The target is a Tat pathway signal sequence domain protein from Rhodobacterales, possibly a single domain of it: MTKAVQNLVRAVLLALPPIAGAGLASAEDTQGAGGVTIELSSAVNQDHGCLLSFVVENAHPADIGGAVYETVLFGAQGEVALLTLLDFQDLPAGRPRVRQFKFAGLACNRISRILINGVQDCAYPGDLADACLSGLTLRSRLETELIG

The starting design is a 69-residue minibinder: MERKVKVEETKPLPNGKTFTVTGIYYIESDIMVVIFENENFDDPEVVEALRKALREALAIMREERRRHQ

The site lies mostly on the target's strands. It offers a hydrophobic stretch from V80 to L85, a second stretch from Q100 to A104, and polar groups that include E70, D87, Q89, Q120 and D121. The binder meets these with its third strand, a loop and its helix. All structures and outcomes here are computed predictions, and none comes from an assay. Replacements are always in the binder, as is any residue below that is not marked as the target's.

Problem: The first candidate carries I24→L in the second strand and R62→A in the helix. Say whether the pair is predicted to help or hurt binding.

Solution: It hurts predicted binding, so the starting design is still the current lead. R62 rests against target D87 and forms salt bridges with target D87 and D121. Alanine has neither the reach nor the charge for this, and keeps no lasting contact. Position 24 has no steady partner on the target before or after, which makes the lost salt bridges the likelier cause, although the two replacements are not tested separately.

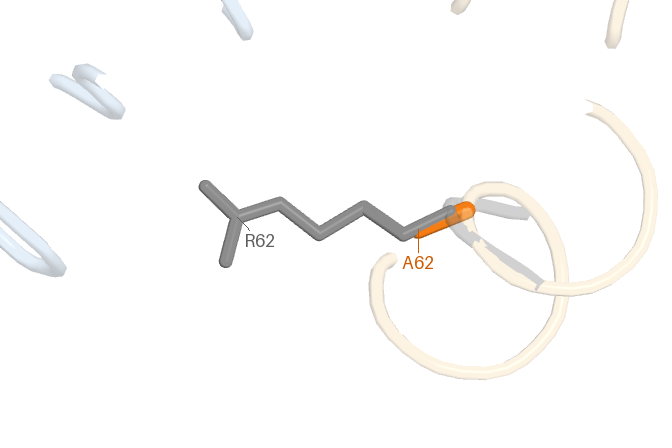
R62→A with the old binder laid onto the new pose, old side chain gray and new one orange; target residues are blue in close-ups, but none is near enough to draw here. The close-ups each come from a single predicted structure, whose polar contacts are dashed; a bond that most other predictions lack is treated as absent in the text.

Problem: Rank a candidate with R51→H and R65→Y, both in the helix, against the current lead. Which is expected to bind more strongly?

Solution: The current lead, by a wide predicted margin. R51 lies against target E70 and pairs with its charge, while R65 forms a salt bridge with target D87 and touches target Q89. The candidate cannot be placed reliably on the target, so there are no new contacts to interpret and no way to divide the blame.

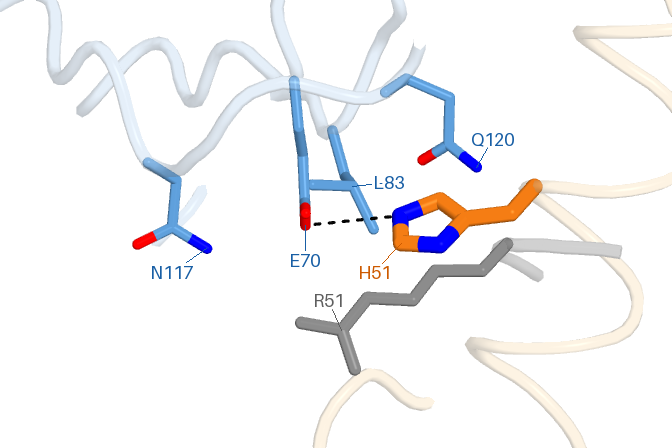
R51→H, with target E70, L83, N117 and Q120.

Problem: How does R65→L alone change the modelled affinity?

Solution: It raises it greatly, and this candidate becomes the current lead. Leucine gives up the arginine's contacts with target D87 and Q89 and finds no steady partner, so its own contacts do not explain the gain. Elsewhere, D30 gains a salt bridge with target R99, and M32 forms a backbone hydrogen bond with target Q100 and settles against target F101. I31 leaves target F101, and R51 keeps only its salt bridge to target E70. The benefit may come from this adjustment around the third strand.

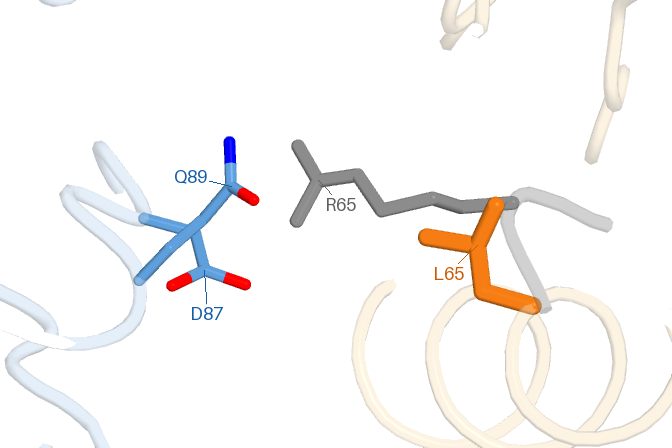
R65→L, with target D87 and Q89.

Problem: Up, down or flat: where does predicted binding go after V34→F in the third strand and R51→H in the helix?

Solution: Down, and neither replacement is kept. Like valine, F34 makes backbone hydrogen bonds with target K102 and A104 and touches target F103, and its ring also reaches target L86 and F101. H51 sits against target E70 and L83 and hydrogen-bonds to target Q120, but the salt bridge with target E70 is gone. Histidine is shorter than arginine and mostly neutral, so the lost charge pair is a plausible cause, though the bulkier F34 cannot be cleared. Added contacts need not make a better design.

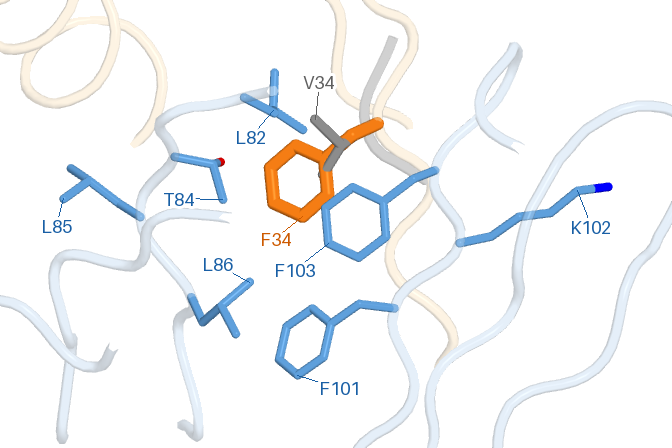
V34→F, with target residues including L86, F101, K102 and F103.

Problem: After I35→W and F36→V, neighbours in the third strand, is the binder predicted to attach better than before?

Solution: Yes, far better in the model, and both replacements join L65 in the current lead. I35 only grazes target A104, whereas the broad tryptophan ring covers target L82, F103 and A104. F36 lies against target L82 and L106, while the smaller V36 lies against target L83 and makes a backbone hydrogen bond with it.

The binder also shifts on the target. E2 gains a salt bridge with target K102, though it comes near the like charge of target D47, and Y26 hydrogen-bonds to the backbone of target K102. D30 lets go of target Q89 and R99, and M32 loses its backbone bond to target Q100. The ring may stabilize this new seating, but this candidate alone cannot apportion the credit.

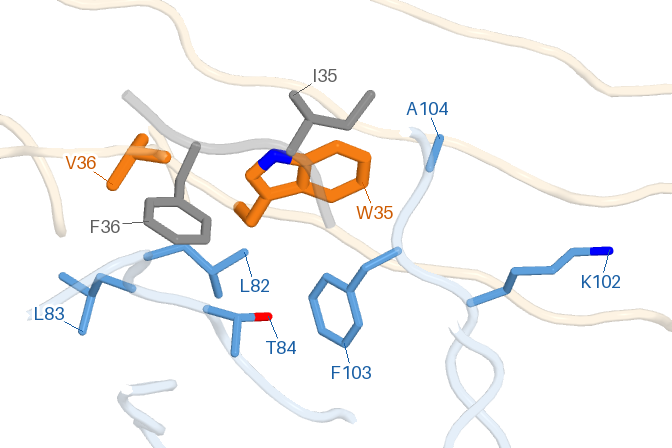
I35→W and F36→V, with the old binder laid onto the new pose, beside target L82, L83, T84, K102, F103 and A104.

Problem: Should a candidate with N38→S, in the loop after the third strand, and L65→R in the helix take priority when choosing binders to make?

Solution: There is no particular reason, as predicted binding is about the same. The current lead stays. N38 has a backbone hydrogen bond with target A81, whereas S38 only brushes target V80 and A81. R65 turns leucine's faint contact with target Q89 into a hydrogen bond, and M32 comes away from target D87. These changes could be minor, or they could cancel.

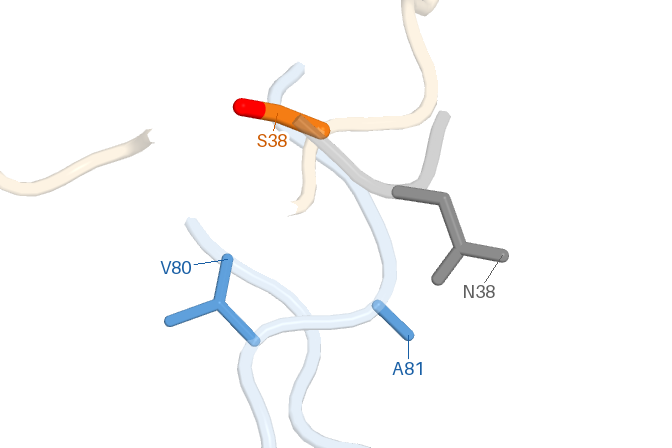
N38→S, with target V80 and A81.

Problem: Say whether L65→R by itself helps or hurts predicted binding.

Solution: Neither, so leucine stays. Arginine again hydrogen-bonds to target Q89, perhaps gaining little because water can satisfy the same groups. This suggests that N38→S is close to neutral too. It also shows that context matters: leucine's large computed advantage over arginine is absent once W35 and V36 are in place and the binder has shifted.

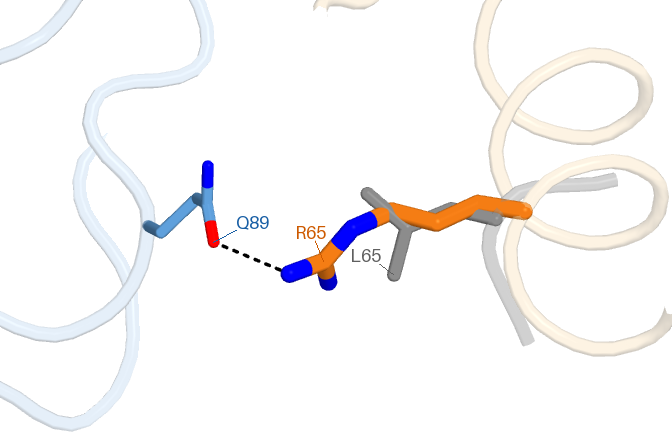
L65→R, with target Q89.

Problem: Rank L50→A, in the helix, against the current lead. Which has the stronger computed binding?

Solution: Neither; they look equivalent, and the lead is unchanged. L50 presses against target L83, which alanine scarcely reaches, and V36 also loses its packing there. F41 and L54 touch the same target leucine in the lead, which may be why some of its cover can be spared.

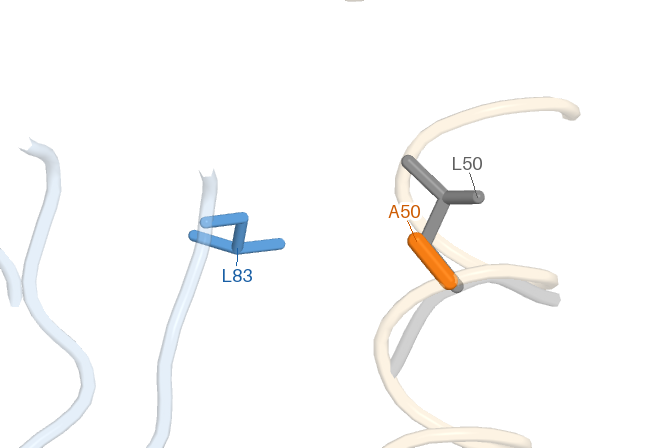
L50→A, with target L83.

Problem: How do V7→I in the first strand and L65→R together change predicted affinity?

Solution: They probably leave it unchanged, and neither is carried forward. Position 7 makes no lasting contact with the target as valine or as the similar, slightly larger isoleucine. R65 forms its hydrogen bond with target Q89, again without evident benefit.

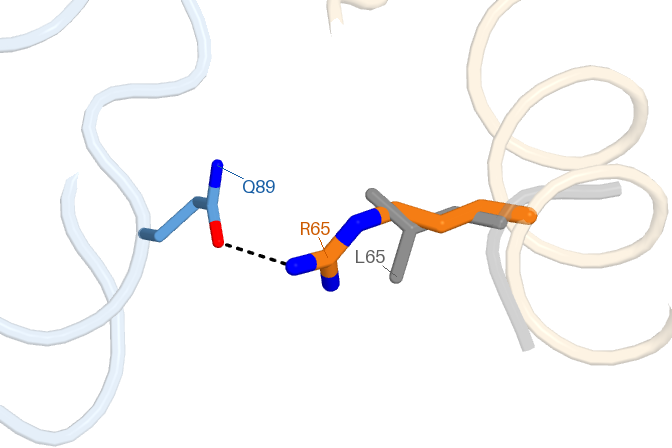
L65→R, shown beside target Q89.

Problem: Up, down or flat: where does modelled binding go after M32→H and W35→L, both in the third strand?

Solution: Sharply down, so the current lead stands. L35 touches target A104 but loses the tryptophan's hold on target L82 and F103. Position 32 leaves target D87, and the histidine lies against target F101 with backbone hydrogen bonds to target Q100 and K102. The binder shifts: D30 returns to target Q89 and R99, while E2 and Y26 lose their bonds to target K102. This resembles the arrangement before W35 and V36 arrived, and either replacement could contribute.

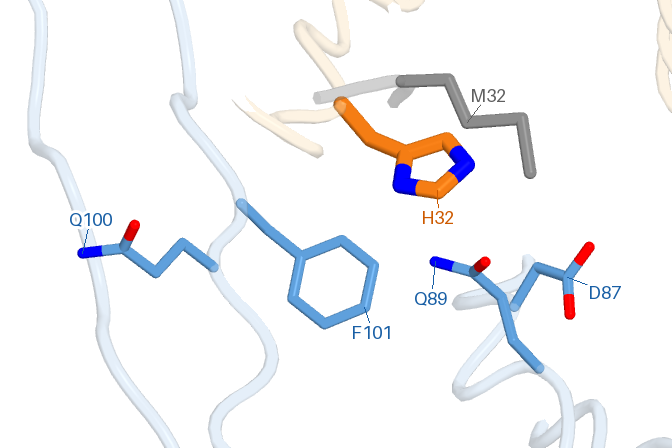
M32→H, with target D87, Q89, Q100 and F101.

Problem: With V7→I and P12→T, both in the first strand, is the binder expected to attach better?

Solution: No, it is predicted to attach about as before, and the lead is retained. Neither position engages the target steadily with either side chain. E2 is no longer close to target D47, but easing that pairing of like charges brings no clear gain.

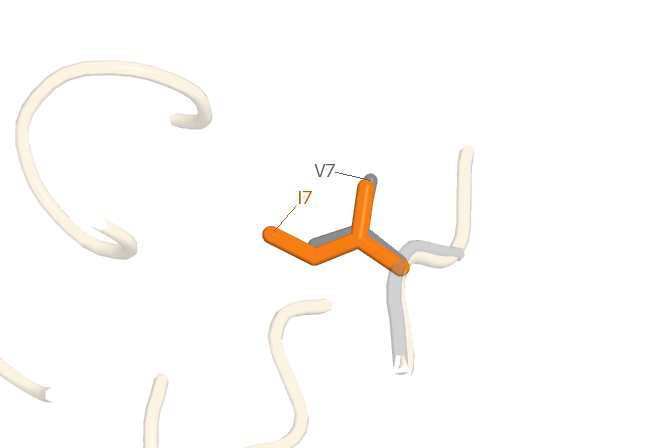
V7→I, with no target residue near enough to draw.

Problem: Does combining L50→A and L65→R in the helix earn a candidate priority?

Solution: Not particularly; computed binding holds level, and the current lead remains. A50 loosens the contact with target L83, V36 stops packing there, and R65 hydrogen-bonds to target Q89. Each replacement behaves as it does alone, with no sign that one affects the other.

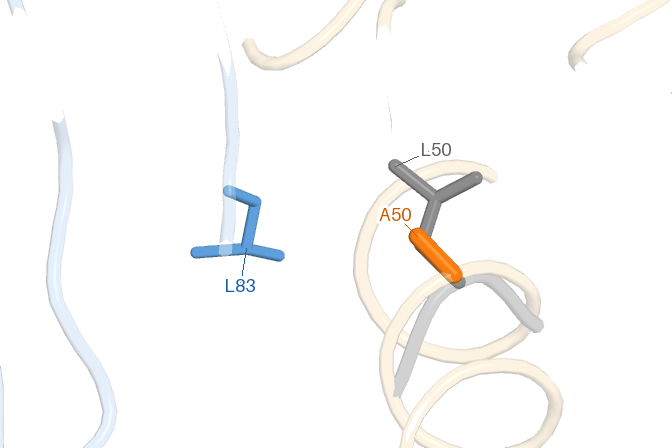
L50→A, shown beside target L83.

Problem: Say whether P12→T together with L50→A is expected to help or hurt binding.

Solution: Neither, and the pair is not adopted. T12, like the proline, has no steady target partner. A50 only skims target L83, and V36 again loses its packing on that residue. Position 50 thus tolerates alanine in every combination tried.

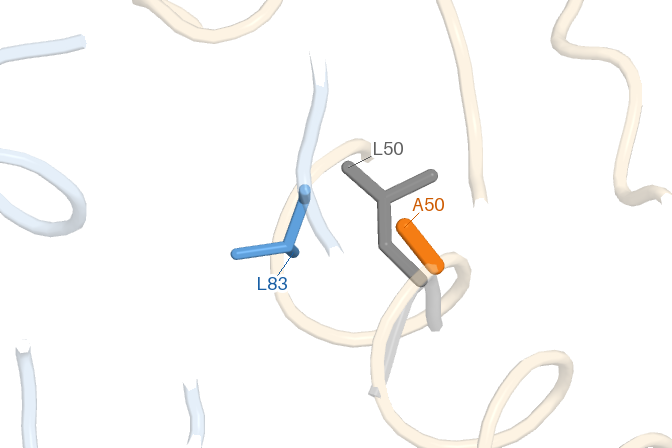
L50→A and the nearby target L83.

Problem: Rank E37→M in the third strand plus R55→S in the helix against the current lead. Which is predicted to bind more strongly?

Solution: The current lead, and by a large margin. E37 lightly touches target A81 and L82, while methionine holds no steady contact. R55 lies along target Q120, while the short serine only just reaches target L85 and Q120. Losing the long arginine's packing may matter, and serine is also less favourable in a helix. Still, these modest contact changes do not fully explain so large a drop, and neither replacement is isolated.

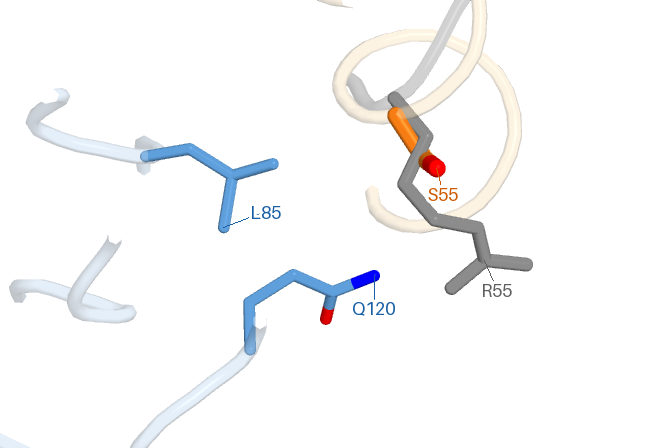
R55→S, with target L85 and Q120.

Problem: How does W35→L alone change computed affinity?

Solution: It lowers it greatly, so tryptophan stays. Leucine makes only glancing contact with target A104 and no longer covers target L82 and F103. Y26 also loses its hydrogen bond to target K102, and M32 its contact with target D87. With position 35 isolated, hydrophobic character alone looks insufficient, and this patch seems to need a broad ring. W35→L could therefore account for the earlier drop alongside M32→H.

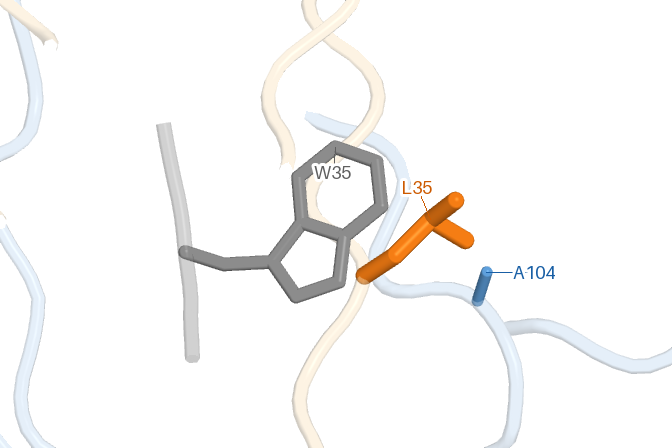
W35→L, with the old binder laid onto the new pose, beside target A104.

Problem: Up, down or flat: where does predicted binding go after E2→R, in the loop at the binder's N terminus?

Solution: Far down, and E2 is kept. Glutamate sits near the negative target D47 but forms a salt bridge with target K102. Arginine might seem a match for target D47, yet it finds no stable partner. The binder shifts, with Y26 leaving target K102 and I31 leaving target F101, while Y25 meets target Q89 and D30 bonds to target Q89 and R99. The attraction to target K102 probably helps hold the lead's seating and outweighs the nearby repulsion.

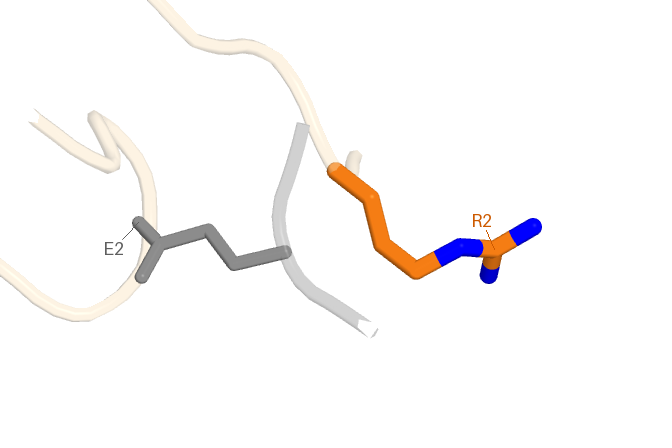
E2→R, with the old binder laid onto the new pose and no target residue near enough to draw.

Problem: After T10→I in the first strand and W35→F in the third, does the model have the binder attaching better?

Solution: No, predicted attachment is about as before, and the current lead stays. Position 10 has no steady target contact in either form. F35 still covers target L82 and F103, though not target A104. V36 loses its packing on target L83 and L58 on target D87, at no apparent net cost. Given the result with leucine, a flat aromatic face at position 35 seems to be what counts.

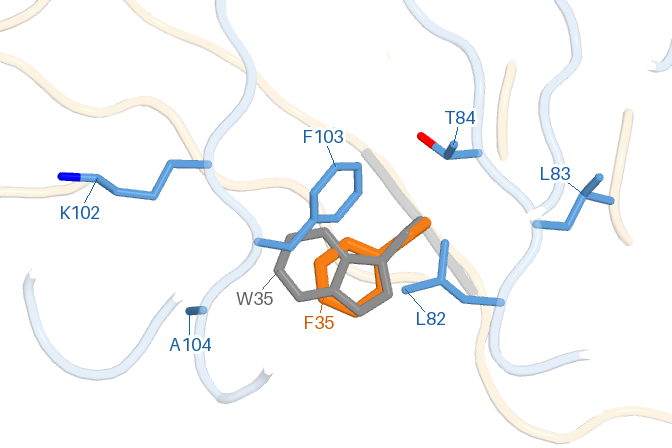
W35→F, with target L82, L83, T84, K102, F103 and A104.

The best design of the series carries I35→W, F36→V and R65→L, has a confidently modelled interface, and is predicted to bind far better than the start: MERKVKVEETKPLPNGKTFTVTGIYYIESDIMVVWVENENFDDPEVVEALRKALREALAIMREELRRHQ

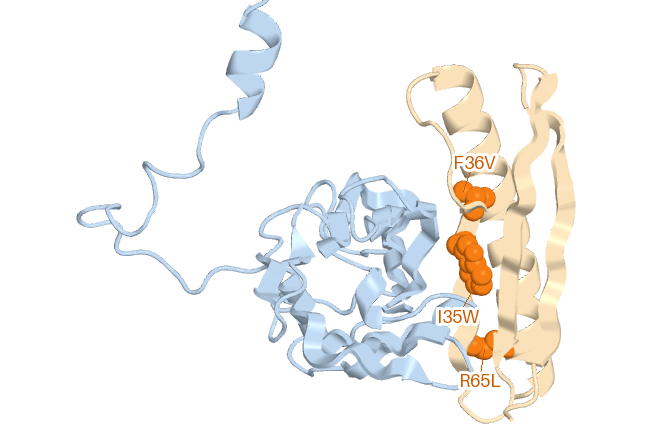
The whole final complex, with the target pale blue, the binder pale orange and the side chains that differ from the start as orange spheres.

Against this target, the predictions favor an aromatic residue at binder position 35, tryptophan or phenylalanine, lying over target L82 and F103. Around it, V34, V36 and N38 use their backbones to hydrogen-bond with target T84, L83 and A81. Hydrophobic I31 and V33 cover target F101 and F103, and F41, L54 and L58 cover the patch around target L83 and L85.

Among polar residues, the predictions favor an acidic side chain at position 2, which joins Y26 in holding target K102. They also favor keeping R51 and R62 opposite target E70 and D87, along with E37 and R55, although that evidence comes only from paired replacements. Leucine suits position 65, with a large advantage over arginine in the starting design and none in the final one. Positions 7, 10, 12, 38 and 50 tolerate the replacements tried. The changes to avoid are leucine at position 35, a charge reversal at position 2 and, more tentatively, trading the helix arginines at 51, 55 and 62 for shorter, uncharged side chains.